# Side-chain chemistry at the interface between a minibinder and a C-type lectin domain

The target, a eutherian C-type lectin domain-containing protein or possibly one domain of it, has the sequence: IFTVFVQLLVRRRELDSHVLHVPCLKGWIGFGSKCFYFSEDTRNWTFSQTFCTSLEAVLAQFETKDELNFLIRYKGPFDHWIGLHRESSHHVWQWTDNSKYNASFAITGDATCGYLNDLGVSSARSYTDRKWICSKQIMSPCP

The starting design, a minibinder of 90 residues, has the sequence: DEIEEFIENIFRLIRDIRWIEELLRMLQKPRRARRALIRIMRRGRYTDDDRMMLEDIEDEIRRLEAKLQKMIREFRALAAFIIRELREAQ

The site consists mostly of loops. The target's Gly76, Pro77 and Phe78 form a nonpolar patch beside Lys131, which faces the binder's first helix. The second helix also reaches a more polar surface, including the target's Asp79, Arg125, Tyr127 and Arg130. All structures and binding changes described here are computational predictions rather than experimental observations. Edits always refer to the binder.

## The Phe78 patch and its surroundings

Against the target, the variant combining methionine 26 to leucine with lysine 29 to proline is predicted to perform on par with the starting design. Met26 rests against the target's Thr42, Phe78 and Lys131, whereas leucine reaches only Phe78. Proline removes a positive charge near the target's Arg43. Reduced repulsion may offset reduced packing, and neither edit is kept.

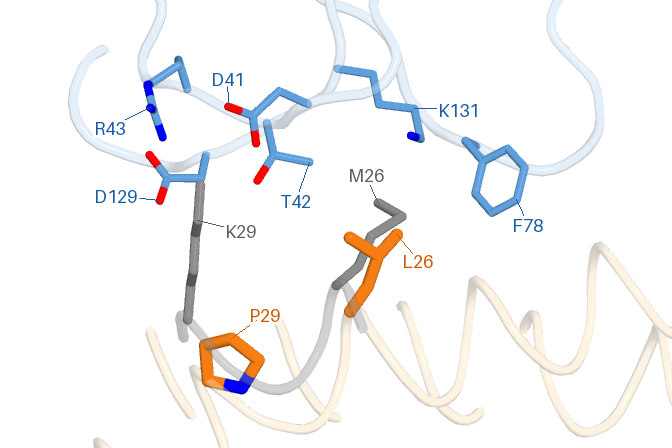
Methionine 26 to leucine and lysine 29 to proline, with old side chains gray, new ones orange, and target residues including Thr42, Arg43, Phe78 and Lys131 blue. Only one of the repeated predictions is pictured each time, with dashes for its possible hydrogen bonds; the text follows the consensus of the predictions, so the two can differ.

Changing tryptophan 19 to valine, glutamate 22 to aspartate and methionine 52 to glutamine is likely a setback. Valine retains the target's Pro77 and Phe78 but loses Gly76. Aspartate keeps the salt bridge to the target's Lys131 without packing against it, and glutamine, like methionine, lies against the target's Arg125. The pose shifts, perhaps because the first helix now presents shorter side chains.

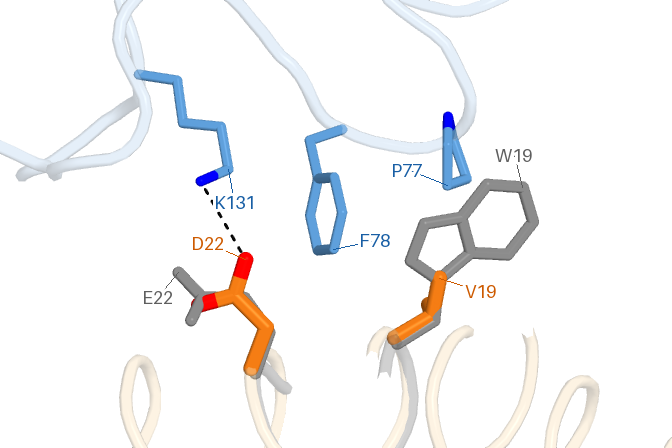
Tryptophan 19 to valine and glutamate 22 to aspartate by the target's Pro77, Phe78 and Lys131, with the old binder overlaid on the new pose.

In this model, lysine 29 to glutamate, methionine 52 to phenylalanine and arginine 63 to methionine appear to leave the binder worse at binding. Like charges near the target's Arg43 and Arg130 disappear, but no new side chain finds a lasting partner. The binder moves, and its Asp56 loses a salt bridge to the target's Arg125 and a hydrogen bond to Tyr127, plausibly outweighing the relief.

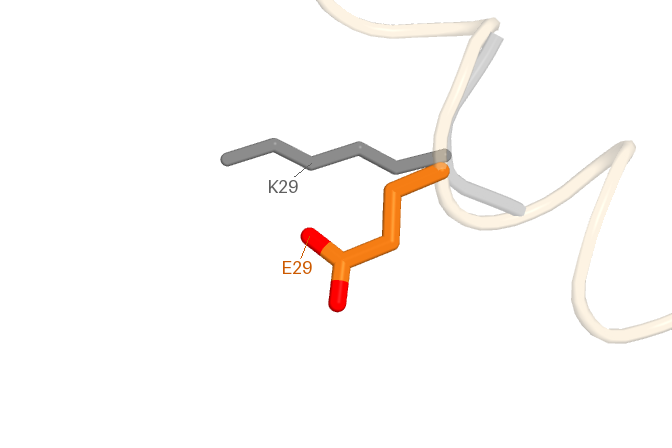
Lysine 29 to glutamate, with the old binder overlaid on the new pose.

## The surface from Arg125 to Lys131

Predicted binding after changing methionine 53 to valine is about the same. Both side chains lie against the target's Tyr127, suggesting that a smaller nonpolar group suffices for this ring. The starting design remains the best design so far.

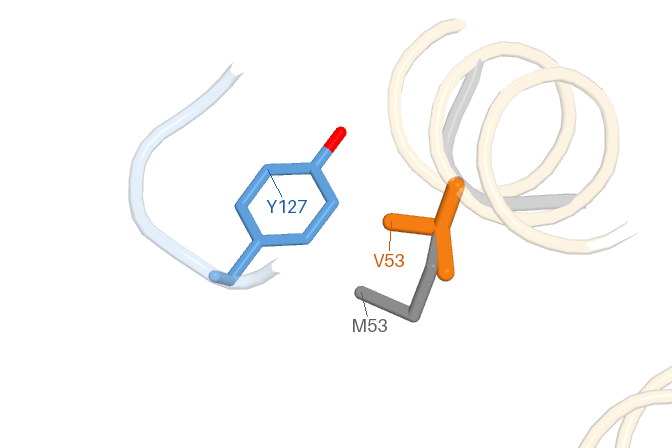
Methionine 53 to valine beside the target's Tyr127, with the old binder overlaid on the new pose.

For glutamate 60 to lysine, the prediction is that binding deteriorates. Glutamate only grazes the target's Thr128 and Asp129, and lysine holds no contact. The pose shifts: the binder's Ile7 and Glu8 meet the target's Leu9 and Arg13, while the target's Arg125 loses its packing with Met52 and its salt bridge with Asp56. Positive charge may be unwelcome beside this arginine-bearing surface.

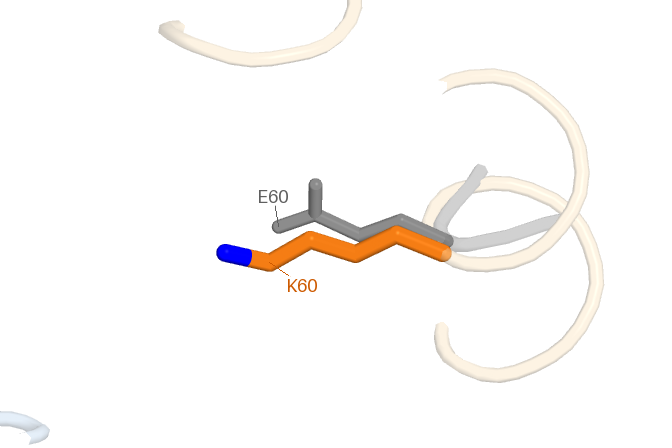
Glutamate 60 to lysine, with the old binder overlaid on the new pose.

The computed effect of glutamate 22 to methionine, arginine 25 to alanine and aspartate 56 to histidine, judged against the best design so far, is a reduction in binding. Alanine removes a like charge near the target's Lys131, but methionine forfeits the salt bridge to it. Histidine hydrogen-bonds to the target's Arg125 in a shifted pose, giving up Tyr127 and Thr128. Losing the acidic partners of Lys131 and Arg125 is a plausible cause.

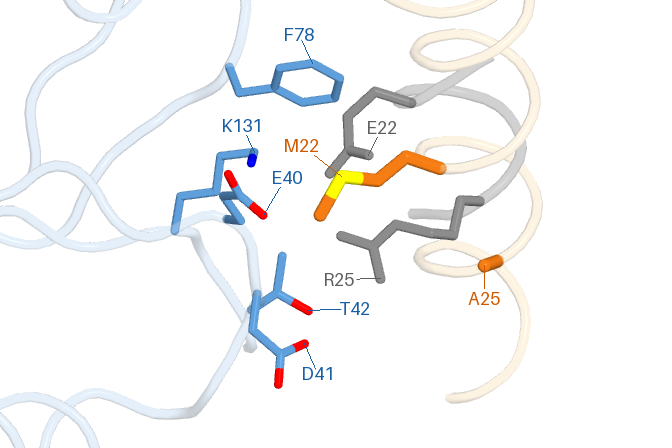
Glutamate 22 to methionine and arginine 25 to alanine near the target's Thr42, Phe78 and Lys131.

The variant with arginine 25 to glutamine, lysine 29 to glutamate and aspartate 56 to tryptophan is predicted to perform far worse than the best design so far. No reliable arrangement emerges, so its contacts are unknown. Bulky, neutral tryptophan cannot reproduce aspartate's salt bridge to the target's Arg125, although the other edits may contribute.

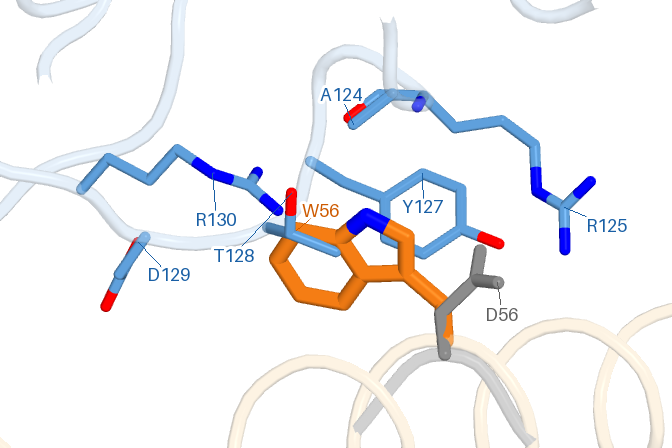
Aspartate 56 to tryptophan near the target's Arg125, Tyr127 and Thr128, with the variant placed in the earlier design's pose.

Changing arginine 63 to glutamate likely makes little difference. Repulsion from the target's Arg130 becomes a salt bridge, but the new carboxylate also lies near the target's Asp79. Between opposite charges, the reversal seems to exchange one repulsion for another.

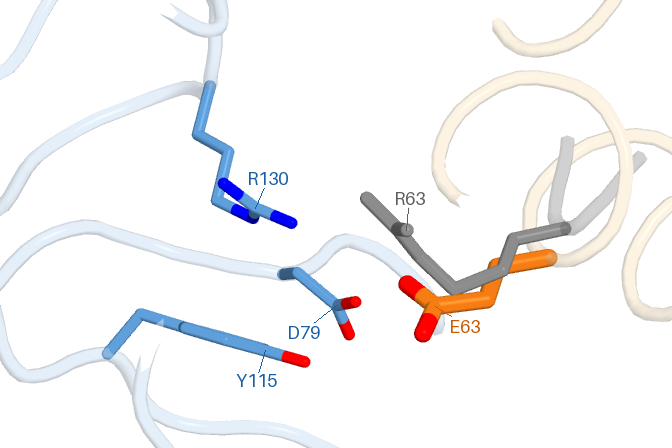
Arginine 63 to glutamate among the target's Asp79, Tyr115 and Arg130.

## The contact face of the first helix

In this model, methionine 26 to asparagine appears to leave the binder no better or worse at binding. The short polar side chain only brushes the target's Thr42 and Phe78 and no longer reaches Lys131. Elsewhere, the binder's Glu60 pairs with the target's Arg130 and the binder's Met71 reaches Phe78, which may compensate.

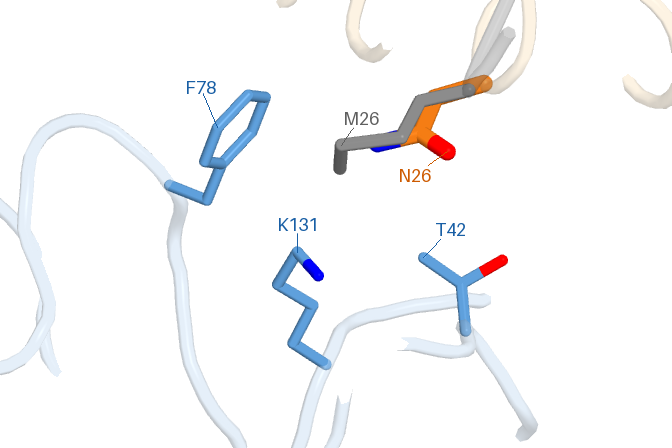
Methionine 26 to asparagine beside the target's Thr42, Phe78 and Lys131.

Modelled binding after changing tryptophan 19 to aspartate is essentially unchanged. Aspartate loses the target's Gly76 but still meets Pro77 and Phe78, while the binder's Glu60 and Met71 again gain the target's Arg130 and Phe78. The large aromatic ring thus seems dispensable in this setting, despite its nonpolar neighbours.

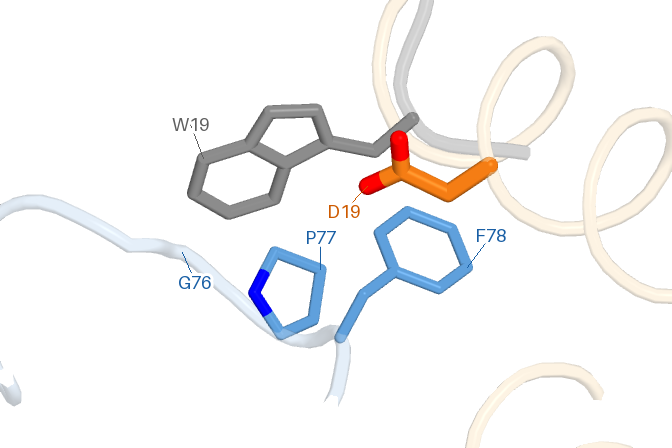
Tryptophan 19 to aspartate beside the target's Gly76, Pro77 and Phe78.

For lysine 29 to histidine, the computed result is that binding holds steady. A like charge near the target's Arg43 gives way to a hydrogen bond with its Asp129, while the binder's Met26 loses the target's Lys131. An attractive new contact brings no clear gain, and the edit is not retained.

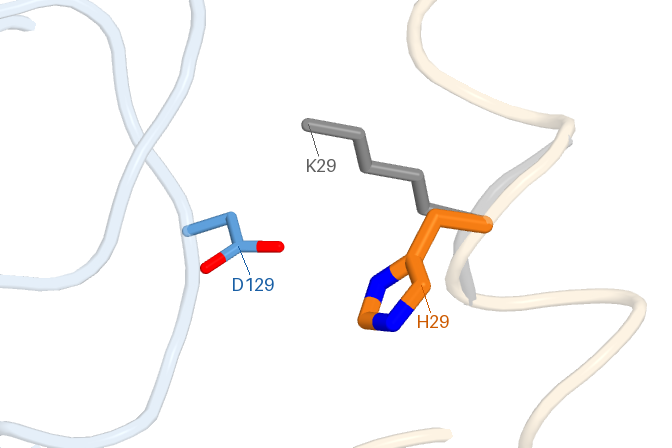
Lysine 29 to histidine near the target's Asp129, with the old binder overlaid on the new pose.

The predicted effect of arginine 25 to valine with methionine 26 to arginine is a large reduction in binding. The binder cannot be placed with confidence. Since position 26 tolerates leucine and asparagine, losing methionine is an unlikely explanation. A long cation beside the target's Phe78 and Lys131 is more suspect, though valine may share responsibility.

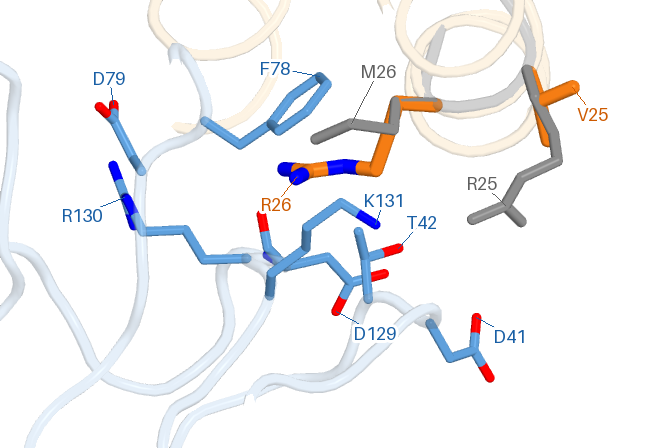
Arginine 25 to valine and methionine 26 to arginine near the target's Thr42, Phe78 and Lys131, with the variant placed in the earlier design's pose.

## Arg125 and the loop around Pro77

Against the target, the variant with isoleucine 7 to threonine and methionine 52 to glutamine is predicted to outperform the best design so far. Position 7 has no persistent contact before or after, and position 52 stays against the target's Arg125. A polar amide may suit arginine better than methionine does, but the edits are not separated, and the same glutamine appears in an earlier, poorer combination. Both edits are carried forward.

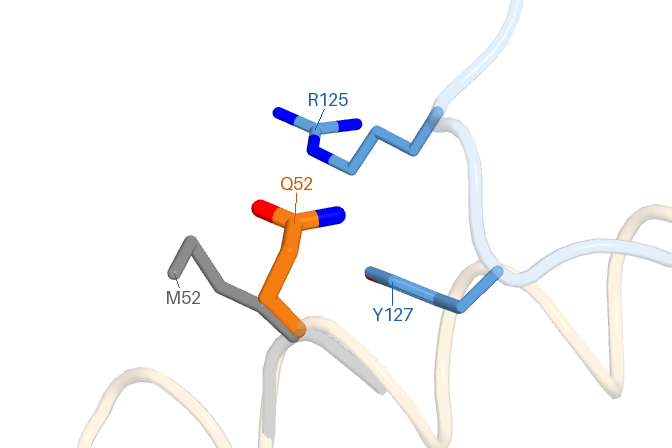
Methionine 52 to glutamine beside the target's Arg125 and Tyr127, with the old binder overlaid on the new pose.

Changing arginine 39 to alanine, lysine 67 to alanine and methionine 71 to glutamate is likely an improvement. The contacts do not readily explain it. Lys67 surrenders salt bridges to the target's Asp79 and Asp118 and a hydrogen bond to the backbone of Pro77, which alanine scarcely reaches. Position 71 stays against that proline, and position 39 engages nothing consistently. The binder's Arg63 does leave the vicinity of the target's Arg130, which may help. All three edits join the best design so far.

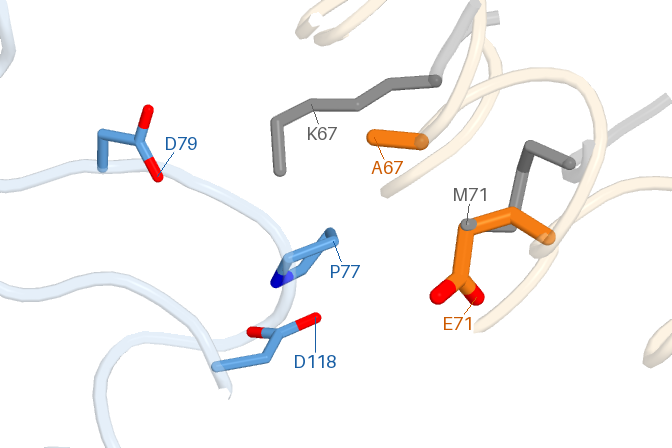
Lysine 67 to alanine and methionine 71 to glutamate near the target's Pro77, Asp79 and Asp118.

In this model, tryptophan 19 to serine with glutamate 85 to glutamine appears to leave the binder far worse at binding. No dependable pose results. Beforehand, Trp19 covers the target's Gly76, Pro77 and Phe78, while Glu85 has no regular partner. Lost packing may be responsible, but aspartate is tolerated at position 19 in the starting design, so serine may be too small, or the edited binder may rely more on the ring.

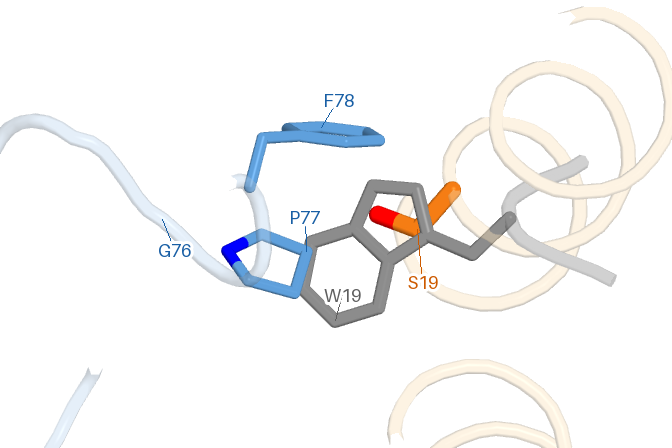
Tryptophan 19 to serine beside the target's Gly76, Pro77 and Phe78.

## The polar face of the second helix

Expected binding after changing glutamine 52 to glutamate and arginine 63 to tyrosine is much weaker, and the pose is unresolved. In the best design so far, Gln52 hydrogen-bonds to the target's Arg125, and Arg63 now forms a salt bridge with the target's Asp79. Glutamate could in principle pair with arginine, so suspicion falls on tyrosine. With Lys67 gone, the binder may need Arg63 to engage Asp79.

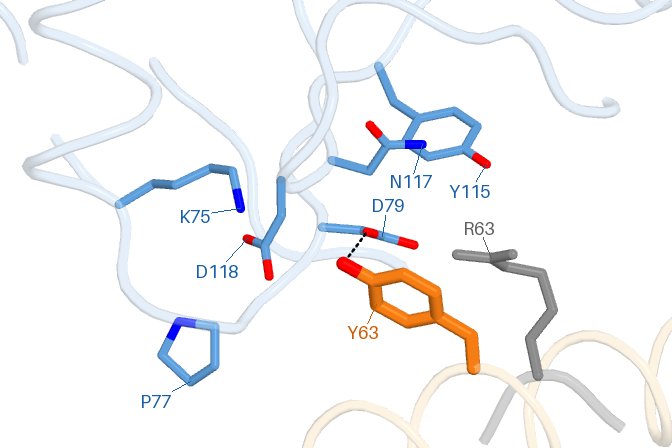
Arginine 63 to tyrosine near the target's Asp79, Tyr115, Asn117 and Asp118.

For phenylalanine 11 to isoleucine, arginine 18 to aspartate and aspartate 56 to isoleucine, the prediction is that binding deteriorates sharply. Position 11 loses the target's Phe2, and position 18 its faint contact with the target's Ile1. The binder adopts a different pose, with Ile56 against the target's Pro23 instead of Arg125, Tyr127 and Thr128. This suggests that the aspartate helps determine where the binder sits.

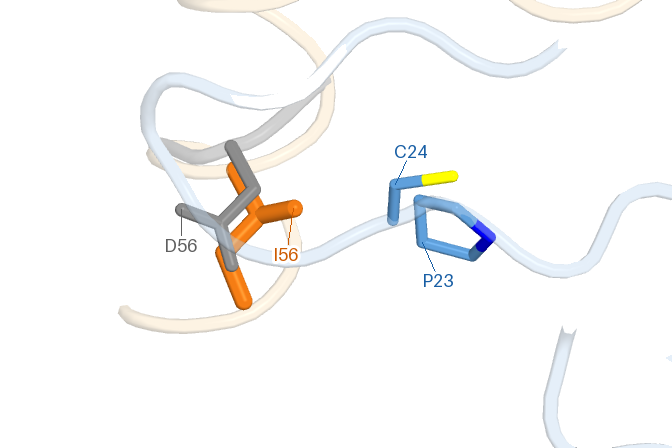
Aspartate 56 to isoleucine near the target's Pro23 and Cys24, with the old binder overlaid on the new pose.

The modelled effect of arginine 15 to lysine with aspartate 56 to serine is a large reduction in binding, with no trustworthy placement. The first edit conserves charge at a position lacking stable contacts. The second is therefore the likelier cause, since short, neutral serine cannot form a salt bridge with the target's Arg125.

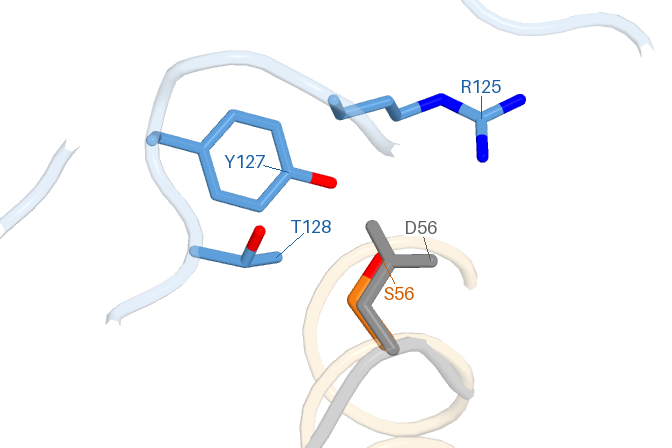
Aspartate 56 to serine near the target's Arg125, Tyr127 and Thr128, with the variant placed in the earlier design's pose.

Against the target, the glutamate 60 to aspartate variant is predicted to perform better than the best design so far. Glutamate merely skims the target's Asp129, whereas aspartate forms a salt bridge with its Arg130. Because the charge is unchanged, the benefit probably comes from how the shorter side chain positions its carboxylate. The edit is kept.

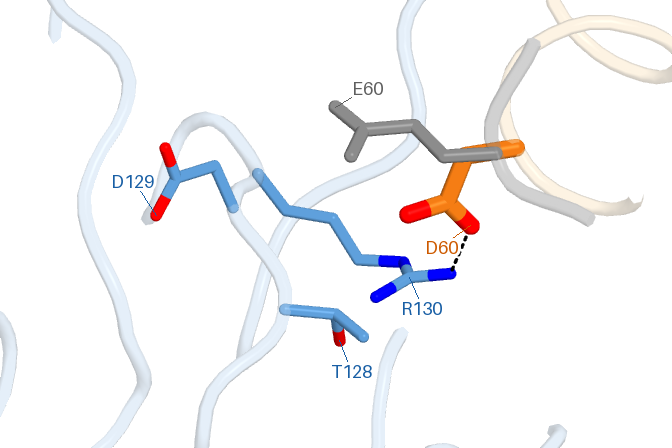
Glutamate 60 to aspartate beside the target's Thr128, Asp129 and Arg130.

## The interface as a whole

The best design overall has the sequence: DEIEEFTENIFRLIRDIRWIEELLRMLQKPRRARRALIAIMRRGRYTDDDRQMLEDIEDDIRRLEAALQKEIREFRALAAFIIRELREAQ

It differs from the start by Thr7, Ala39, Gln52, Asp60, Ala67 and Glu71. It is predicted to bind far better, and its interface is modelled with confidence.

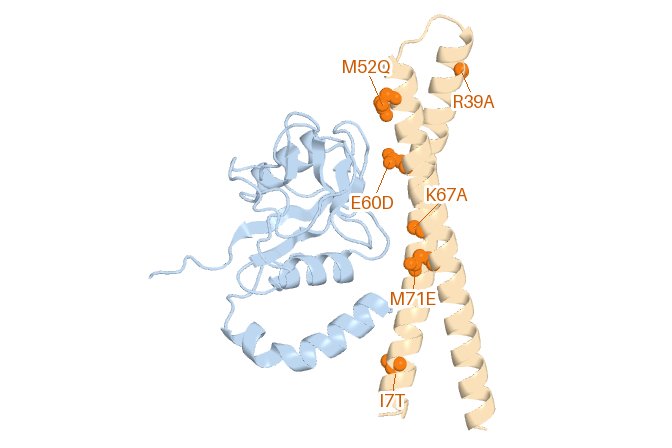
The whole final complex, with the target pale blue, the binder pale orange, and side chains that differ from the start as orange spheres.

The predictions favor a binder that covers the nonpolar patch with one helix and matches the neighbouring charges with the other. On the first helix, Trp19, Leu23 and Met26 surround the target's Phe78, Glu22 pairs with the target's Lys131, and Lys29 with the target's Asp129. This face allows some substitution, but combinations placing valine or serine at position 19, or arginine at position 26, fare worse.

On the second helix, the predictions favor aspartate at position 56 for the target's Arg125 and Tyr127, and aspartate at position 60 for its Arg130, the only gain traced to a single edit. Supporting these are an amide at position 52 for the target's Arg125, arginine at position 63 for its Asp79 once the binder lacks Lys67, and a side chain at position 71 long enough to reach the target's Pro77. They argue against lysine at position 60 and, most consistently, against replacing the binder's Asp56: every variant that does so fares worse, although each also carries other edits.